Client: The target is a DUF3598 domain-containing protein.

Its sequence is: MSETAQLTNFKVFPKHTGVWEGDWTILDADCKETLRFTAVLTQKIVDNEWRQTNVQTYANGKSETQNFVGHVVGEGQVQIESPDSVFANYKTLATEVGDNLIIFQIWDKATGILRAVETINLVSSDRRIRTTQSLTEDGKLRGVMVIVEHKIE

The starting minibinder is: RVMRLNREELIEFMKELLEKMDRLREKRANGEELSEEEKQELEEAEMLQMFLAMAGISVESLREEAKKNR

Here is the predicted structure of the unmutated complex.
């Protein structure tokens, strides 16, 4: 009998399902704020897969959808892919830590070099803070992203 | 100091970023060495490409828009 860990039974991932709106802030390597924007993300669990749908709407009224799909690879561990984006070039791992934290690691697929690490902290049932440090190929800080989000659905 | 961009401004920013990335990658593909400044610019552009993809901002749609506006 095979056993597969169920995302719905994870301690943290199910708490992140829903629609999140937030402010994205990008900082340079000196941690000076350079760019801010807003975005809306939808995250769901479907058939034991993590699904994230990002919708962009352009000025001409057209929209585009990008999807991220996560596969369970261990207890509290999800590997997230987005083959139709630049993430086709990366290998990832999201790991639950305790009851409120996910650590998300991103490696260059070809070289195996770590290129980014994100912490995803669930501050309350409807608020989260995400922080990402990006690294150059030789391991120096390339920049930082801070995301403050609230659940709107 | 801080650029707060609406959706239209963000798209225009991304078009400029893609043009810079394309120029620097083409220079390298032609066998030219990038200066240290150019290497840093490429690293920053690639970081922004990754960060914006996390927000669902598509590089491919922006490339198509850039071609139309030439």
């Amino acid at each position: 009998m095979s056993e597969t860990a169920q995302l719905t039974n994870f301690k943290v991932f199910p708490k992140h399902t829903g629609v999140w709106e937030g402010d994205w802030t990008i900082l340079d390597a000196d941690c000076k704020e350079t760019l801010r924007f807003t975005a809306v993300l939808t995250q769901k669990i479907v058939d034991n897969e993590w699904r994230q749908t990002n919708v962009q709407t352009y000025a001409n009224g057209k929209s585009e959808t990008q999807n991220f799909v996560g596969h369970v690879v261990g207890e509290g561990q999800v590997q997230i892919e987005s083959p139709d984006s630049v993430f086709a070039n990366y290998k990832t791992l999201a790991t639950e830590v305790g009851d409120n934290l996910i650590i998300f690691q991103i490696w260059d697929k070809a070289t195996g070099i770590l290129r980014a690490v994100e912490t995803i902290n669930l501050v309350s049932s409807d608020r989260r803070i995400r922080t990402t440090q990006s690294l150059t190929e030789d391991g120096k800080l390339r920049g930082v992203m801070v995301i403050v989000e609230h659940k709107i659905e | 100091r801080v650029m707060r961009l609406n959706r239209e401004e963000l798209i225009e920013f991304m078009k400029e970023l893609l043009e810079k990335m394309d120029r620097l990658r083409e220079k390298r593909a032609n066998g030219e060495e990038l200066s240290e400044e150019e290497k840093q610019e490429l690293e920053e552009a690639e970081m922004l490409q990754m960060f914006l993809a996390m927000a669902g901002i598509s590089v491919e749609s922006l490339r198509e828009e850039a071609k139309k506006n030439r």

Consultant: Every structure and every effect on binding discussed here is a computer prediction, not a measurement.

Client: Does R4K/M47I improve the fit with the target?

Consultant: No, predicted binding worsens greatly, so the starting design remains the current lead. Binder Met47 rests against target Ser134, Arg142 and Gly143, and the shorter, branched Ile47 loses Gly143. Binder Lys4 gains a salt bridge to target Asp23, but its neighbor Met3 loses a backbone hydrogen bond to target Thr34. Either swap could be responsible.

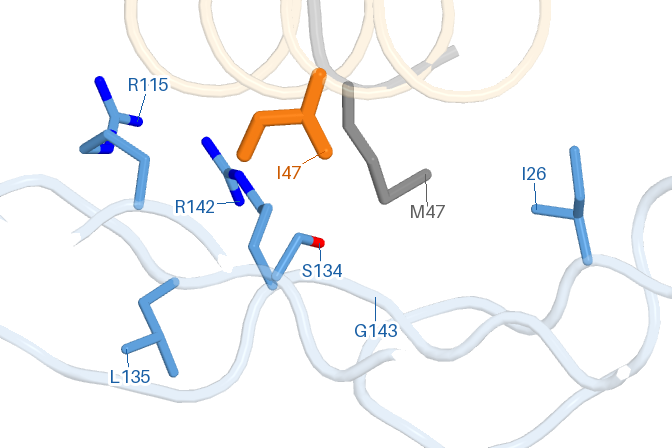
M47I near target Ser134, Arg142 and Gly143, with the old side chain gray, the new one orange and target residues blue. Throughout, dashed lines are the polar contacts of just the one model drawn; the text goes by what most predictions agree on, which may be fewer bonds.

Client: Is binding worse or better with L5F/E43P?

Consultant: Neither; it is predicted to be about unchanged, and the swaps are not kept. Like leucine, binder Phe5 touches target Leu35 and pairs with the backbone of Arg36. Binder Pro43 gives up the glutamate's salt bridges to target Arg115 and Arg142, which suggests they are dispensable.

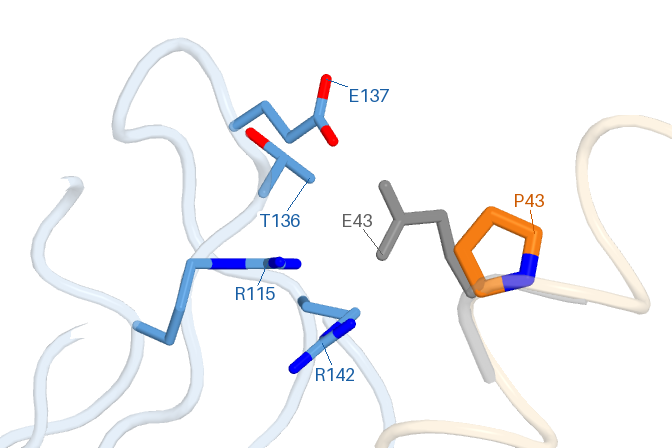
E43P beside target Arg115, Thr136 and Arg142.

Client: Can you tell me how binding shifts, if at all, with M54K/E64R?

Consultant: It shifts upward in the prediction, and this mutant becomes the current lead. Binder Lys54 keeps methionine's contacts with target Trp24, Phe87 and Met145 and adds a salt bridge to Glu118, despite the target's positive Arg130 nearby. Lysine plausibly suits this site because its carbon chain lies along nonpolar groups while its charged tip reaches the acid. Binder position 64 has no lasting contact before or after, though its share isn't isolated.

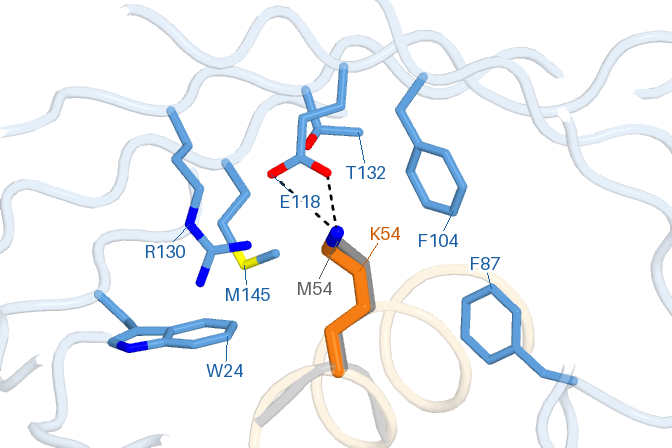
M54K among target Trp24, Phe87, Glu118, Arg130 and Met145.

Client: Does M21A/K54S make the binder stickier?

Consultant: No, it is predicted to be far less sticky. Binder Ser54 retains only target Phe87, losing Trp24, Met145 and the Glu118 bridge. Binder position 21 makes no stable contact either way, so serine's short reach is the likelier cause.

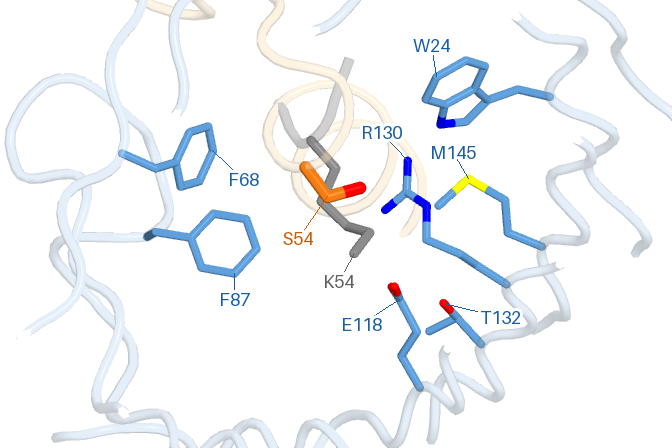
K54S with target Trp24, Phe87, Glu118 and Met145.

Client: How would you rate E46H/K54V?

Consultant: Very harmful to binding, the prediction says. In the current lead, binder Glu46 only grazes target Arg115 and Arg142. Valine cannot form lysine's salt bridge, which may matter, but this mutant can't be placed reliably on the target, so there are no new contacts to interpret.

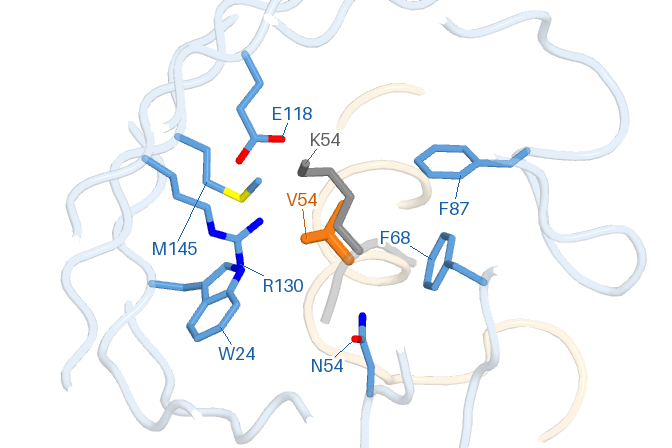
K54V with target Trp24, Phe87 and Glu118.

Client: Does M50F/K54M improve complementarity at the interface?

Consultant: No, modelled binding worsens. Binder Phe50 meets the same target residues as methionine: Phe87, Tyr90, Ile106 and Ala116. Binder Met54 keeps the nonpolar contacts but lacks the bridge to target Glu118. That supports a role for lysine's charge, although Phe50 may also contribute to the drop.

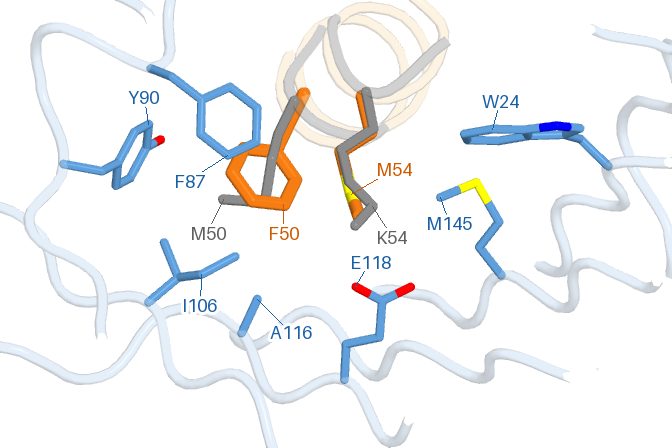
K54M and M50F among target Trp24, Phe87, Tyr90, Ile106 and Glu118.

Client: Is binding worse or better with I57T/S61L?

Consultant: Worse, as computed. Binder Ser61 hydrogen-bonds to target Tyr58 and Glu64, and leucine, having no hydroxyl, loses both bonds. Binder residue 57 only brushes target Gln56 and Gln66 in either form. The lost bonds are a possible cause, but Thr57 can't be excluded.

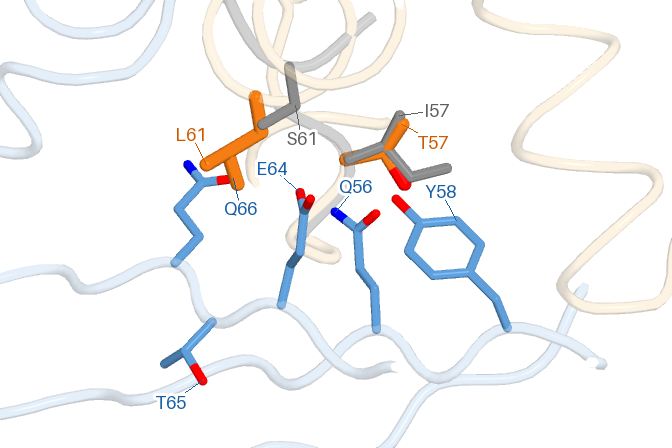
S61L and I57T near target Gln56, Tyr58, Glu64 and Gln66.

Client: How does binding shift, if at all, with R4Y/Q49A?

Consultant: Predicted binding shifts upward, and both swaps join the current lead. Binder Arg4 lies against target Arg36, putting two positive charges together. Tyr4 keeps the contact without the charge, which probably relieves repulsion. Binder Ala49 largely gives up glutamine's contact with target Val86. The two contributions can't be separated.

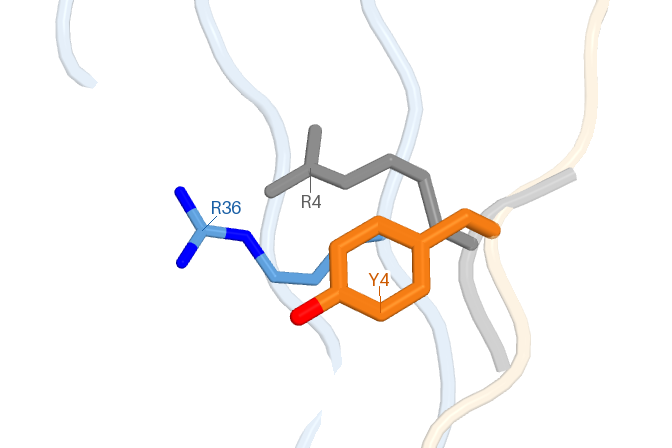
R4Y beside target Arg36.

Client: Does A53G/I57Y make it stickier?

Consultant: No, it is expected to be less sticky. Binder Ala53 sits against target Phe87, which Gly53 hardly reaches, and glycine also tends to destabilize helices. Binder Tyr57 makes fuller contact with target Gln56, but that needn't mean it helps.

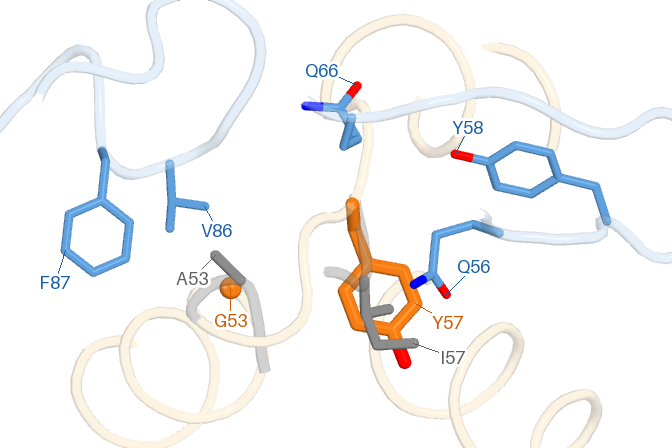
A53G and I57Y near target Gln56, Val86 and Phe87.

Client: Rate L48E/E65D for its effect on binding.

Consultant: Harmful, going by the prediction. Binder Leu48 has a nonpolar contact with target Ile26 that charged Glu48 loses. Binder Glu65 forms a salt bridge with target Lys62, and Asp65, one carbon shorter, apparently can't hold it. Either loss could account for the result.

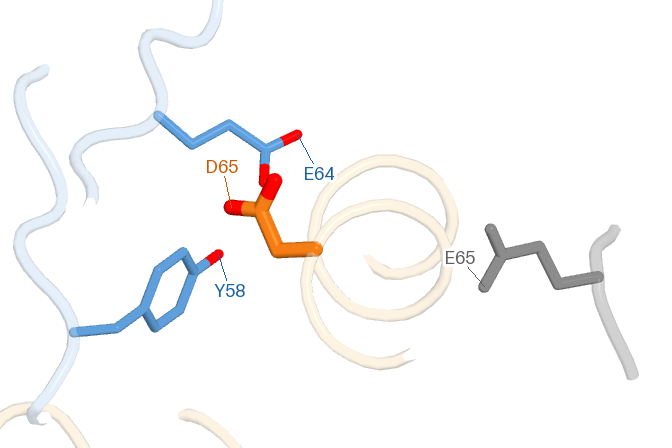
E65D near target Tyr58 and Glu64, with the old binder overlaid on the new pose.

Client: Does M47Y/S61Y improve the fit?

Consultant: No, computed binding is about unchanged, and the current lead stays. Binder Tyr47 keeps target Arg142 and Gly143 but loses Ser134. Binder Tyr61 lies against target Tyr58 and Lys62 and hydrogen-bonds to Asn60 and Glu64. Gains and losses may cancel, or both positions may simply tolerate tyrosine.

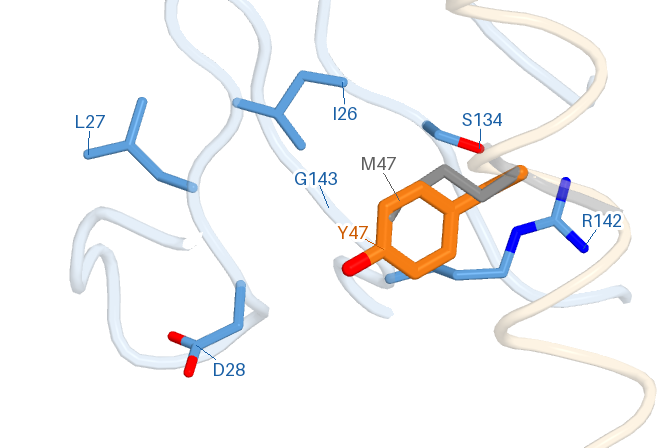
M47Y beside target Ser134, Arg142 and Gly143.

Client: Is binding worse or better with F51M/A55R?

Consultant: Far worse in the prediction. Binder Phe51 spans target Ile26, Thr132, Ser134, Val144 and Met145; methionine loses Thr132 and Ser134 while picking up Gly143. Binder Arg55 puts a long, charged side chain where alanine nestles against target Trp24 and Phe37. Both losing the ring and crowding that aromatic patch could be costly.

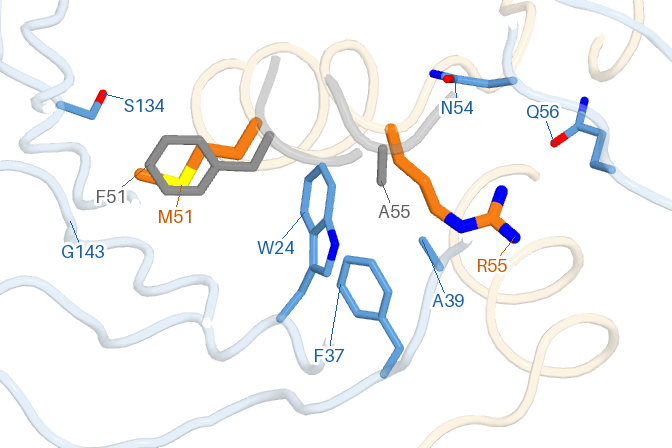
F51M and A55R with target Trp24, Phe37, Ser134 and Gly143.

Client: Could you tell me whether binding shifts with I11T/A53Y?

Consultant: Modelled binding hardly shifts, so neither swap is kept. Binder Thr11 still touches target Tyr58 and now hydrogen-bonds to Gln56. Binder Tyr53 reaches beyond target Phe87 to Gln66, Phe68, Ser82, Ser85 and Val86. There seems to be room here, but the extra contacts bring this mutant no net gain.

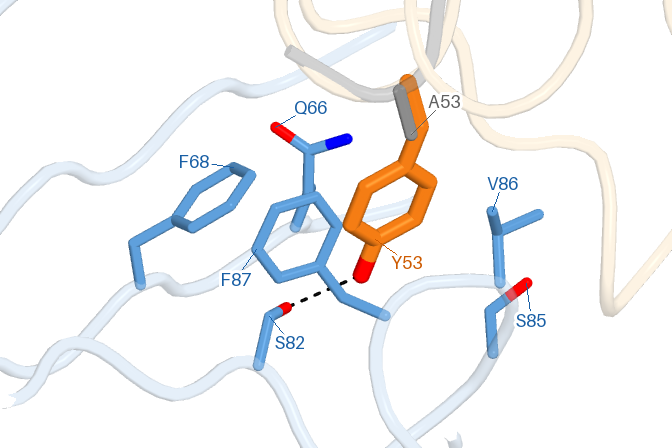
A53Y among target Gln66, Phe68, Ser82, Val86 and Phe87.

Client: Does L18A/I57Y make the binder stickier?

Consultant: No, less sticky, as modelled. Binder Ala18 loses leucine's faint contact with target Val86. Binder Tyr57 now meets target Phe37 and the backbone of Thr38. In both mutants with Tyr57, binder Ile11 loses target Gln56, hinting that the ring disturbs nearby packing, though the partner swaps may matter too.

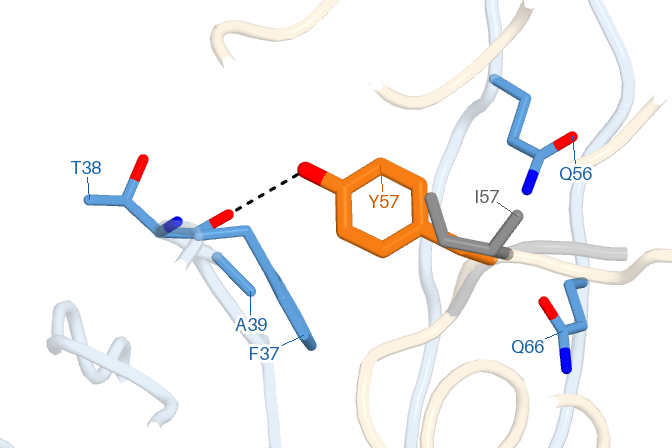
I57Y near target Phe37, Thr38 and Gln56.

Client: How do you rate R1V/A55S?

Consultant: Neutral for predicted binding, so the current lead stands. Binder residue 1 only skims target Glu33 and Thr34 either way. Binder Ser55 keeps alanine's contacts with target Trp24 and Phe37, suggesting that a small side chain fits there even when polar.

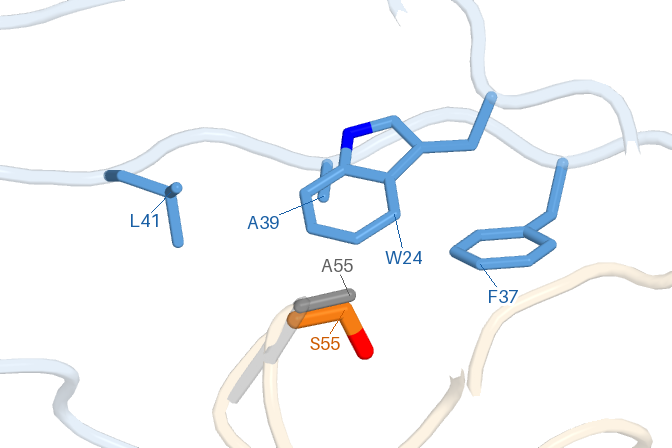
A55S beside target Trp24 and Phe37.

Client: Does I57N/S58H improve complementarity?

Consultant: No, predicted binding worsens. Binder Asn57 gains a hydrogen bond to target Gln56. However, binder Ser58 has backbone-mediated bonds with target Gln56, Tyr58 and Asp84, and histidine trades these for contacts with target Ser85 and Val86. The binder's loop may sit less favorably as a result.

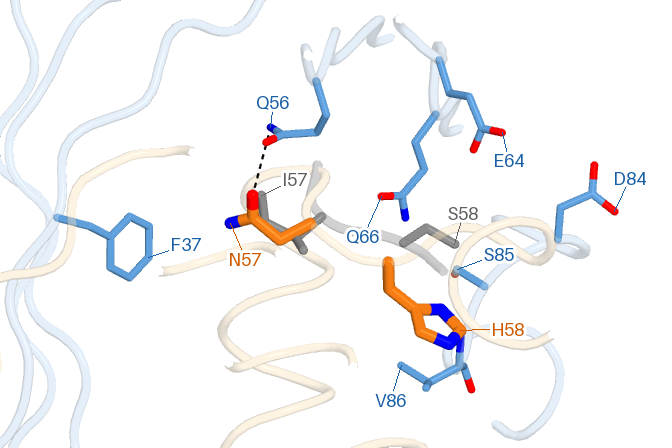
S58H and I57N near target Gln56, Asp84, Ser85 and Val86.

Client: Is binding worse or better with Y4E/S58H?

Consultant: Neither; computed binding is about the same, and the swaps are left behind. Binder Glu4 forms a salt bridge with target Arg36. This time binder His58 stays by target Gln56 and Gln66 and retains the backbone bond to Tyr58. That points toward Asn57 as the previous mutant's problem, unless Glu4 is masking a cost of histidine.

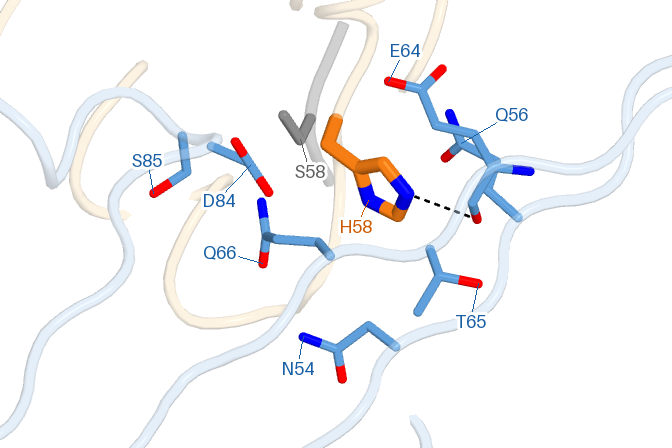
S58H among target Asn54, Gln56, Glu64 and Gln66.

Client: How, if at all, does binding shift with I11R/L52H?

Consultant: It shifts sharply downward in the prediction. Binder Arg11 gains a salt bridge to target Glu64, but loses isoleucine's contact with target Gln56 and approaches the positive Lys62. Binder His52 still touches target Phe37, though it is more polar than leucine. Repulsion or burial of a polar group could be to blame; the contacts don't settle it.

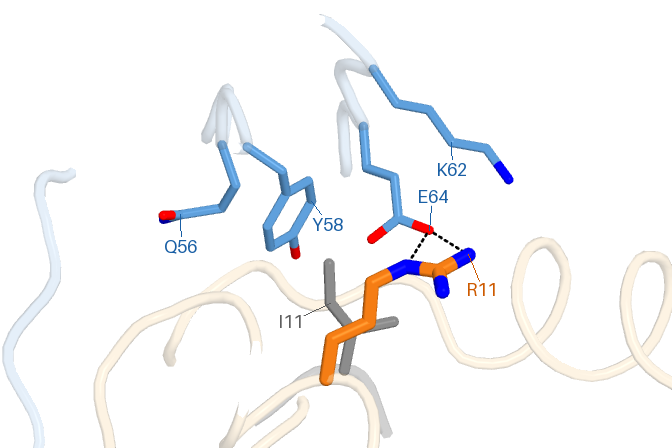
I11R with target Gln56, Tyr58, Lys62 and Glu64.

Client: Does R1E/A53E make it stickier?

Consultant: No, it is predicted to be about equally sticky, and the current lead stays. Binder Glu1, like arginine, scarcely meets the target. Binder Glu53 keeps target Phe87, adds Phe68, Ser85 and Val86, and hydrogen-bonds to Gln66. Again, position 53 seems to accept a larger side chain without clear benefit.

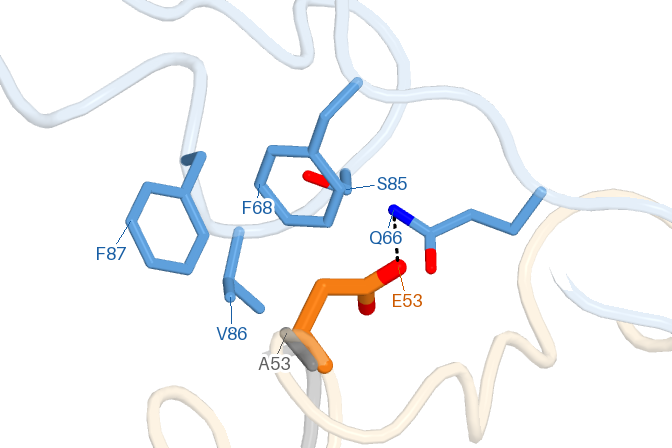
A53E among target Gln66, Phe68, Ser85, Val86 and Phe87.

Client: Which design is best overall?

Consultant: The one carrying R4Y/Q49A/M54K/E64R. It is predicted to bind far better than the start, and its interface is modelled with confidence.

Its sequence is: RVMYLNREELIEFMKELLEKMDRLREKRANGEELSEEEKQELEEAEMLAMFLAKAGISVESLRREAKKNR

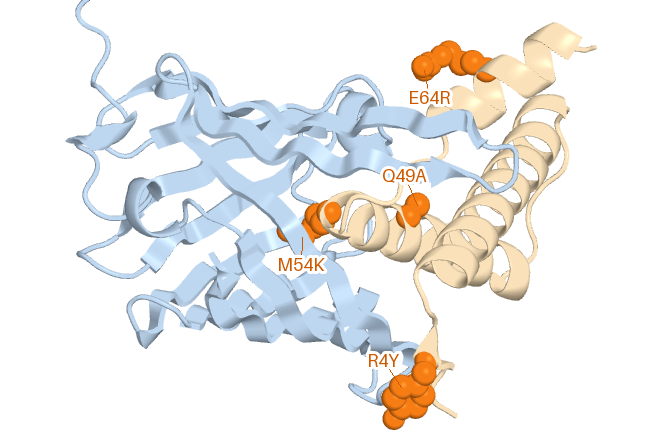
The final complex, with the target pale blue, the binder pale orange and side chains that differ from the start as orange spheres.

Client: What does this target want from a binder?

Consultant: The predictions favor a largely nonpolar face on the binder's second helix: Met47 by target Gly143, Leu48 and Phe51 on target Ile26, Met50 on target Phe87, and Leu52 on target Phe37. Within that face, the best-supported choice is Lys54, long enough to lie along target Trp24 and charged to pair with Glu118. Binder position 55 appears to need something small, while 43 and 53 are more forgiving.

At the edges, they favor a binder strand paired with the backbone of target Thr34 and Arg36, with tyrosine or glutamate at binder position 4. They also favor keeping binder Ile11, Ile57 and Ser58 near target Gln56, a hydrogen-bonding side chain at binder position 61, and binder Glu65 within reach of target Lys62.

They argue against replacing Lys54, putting charge at binder positions 11, 48 or 55, and changing Ile57, where every replacement accompanies a predicted loss that its sparse contacts don't explain. Because the swaps come in pairs, each of these preferences remains an inference.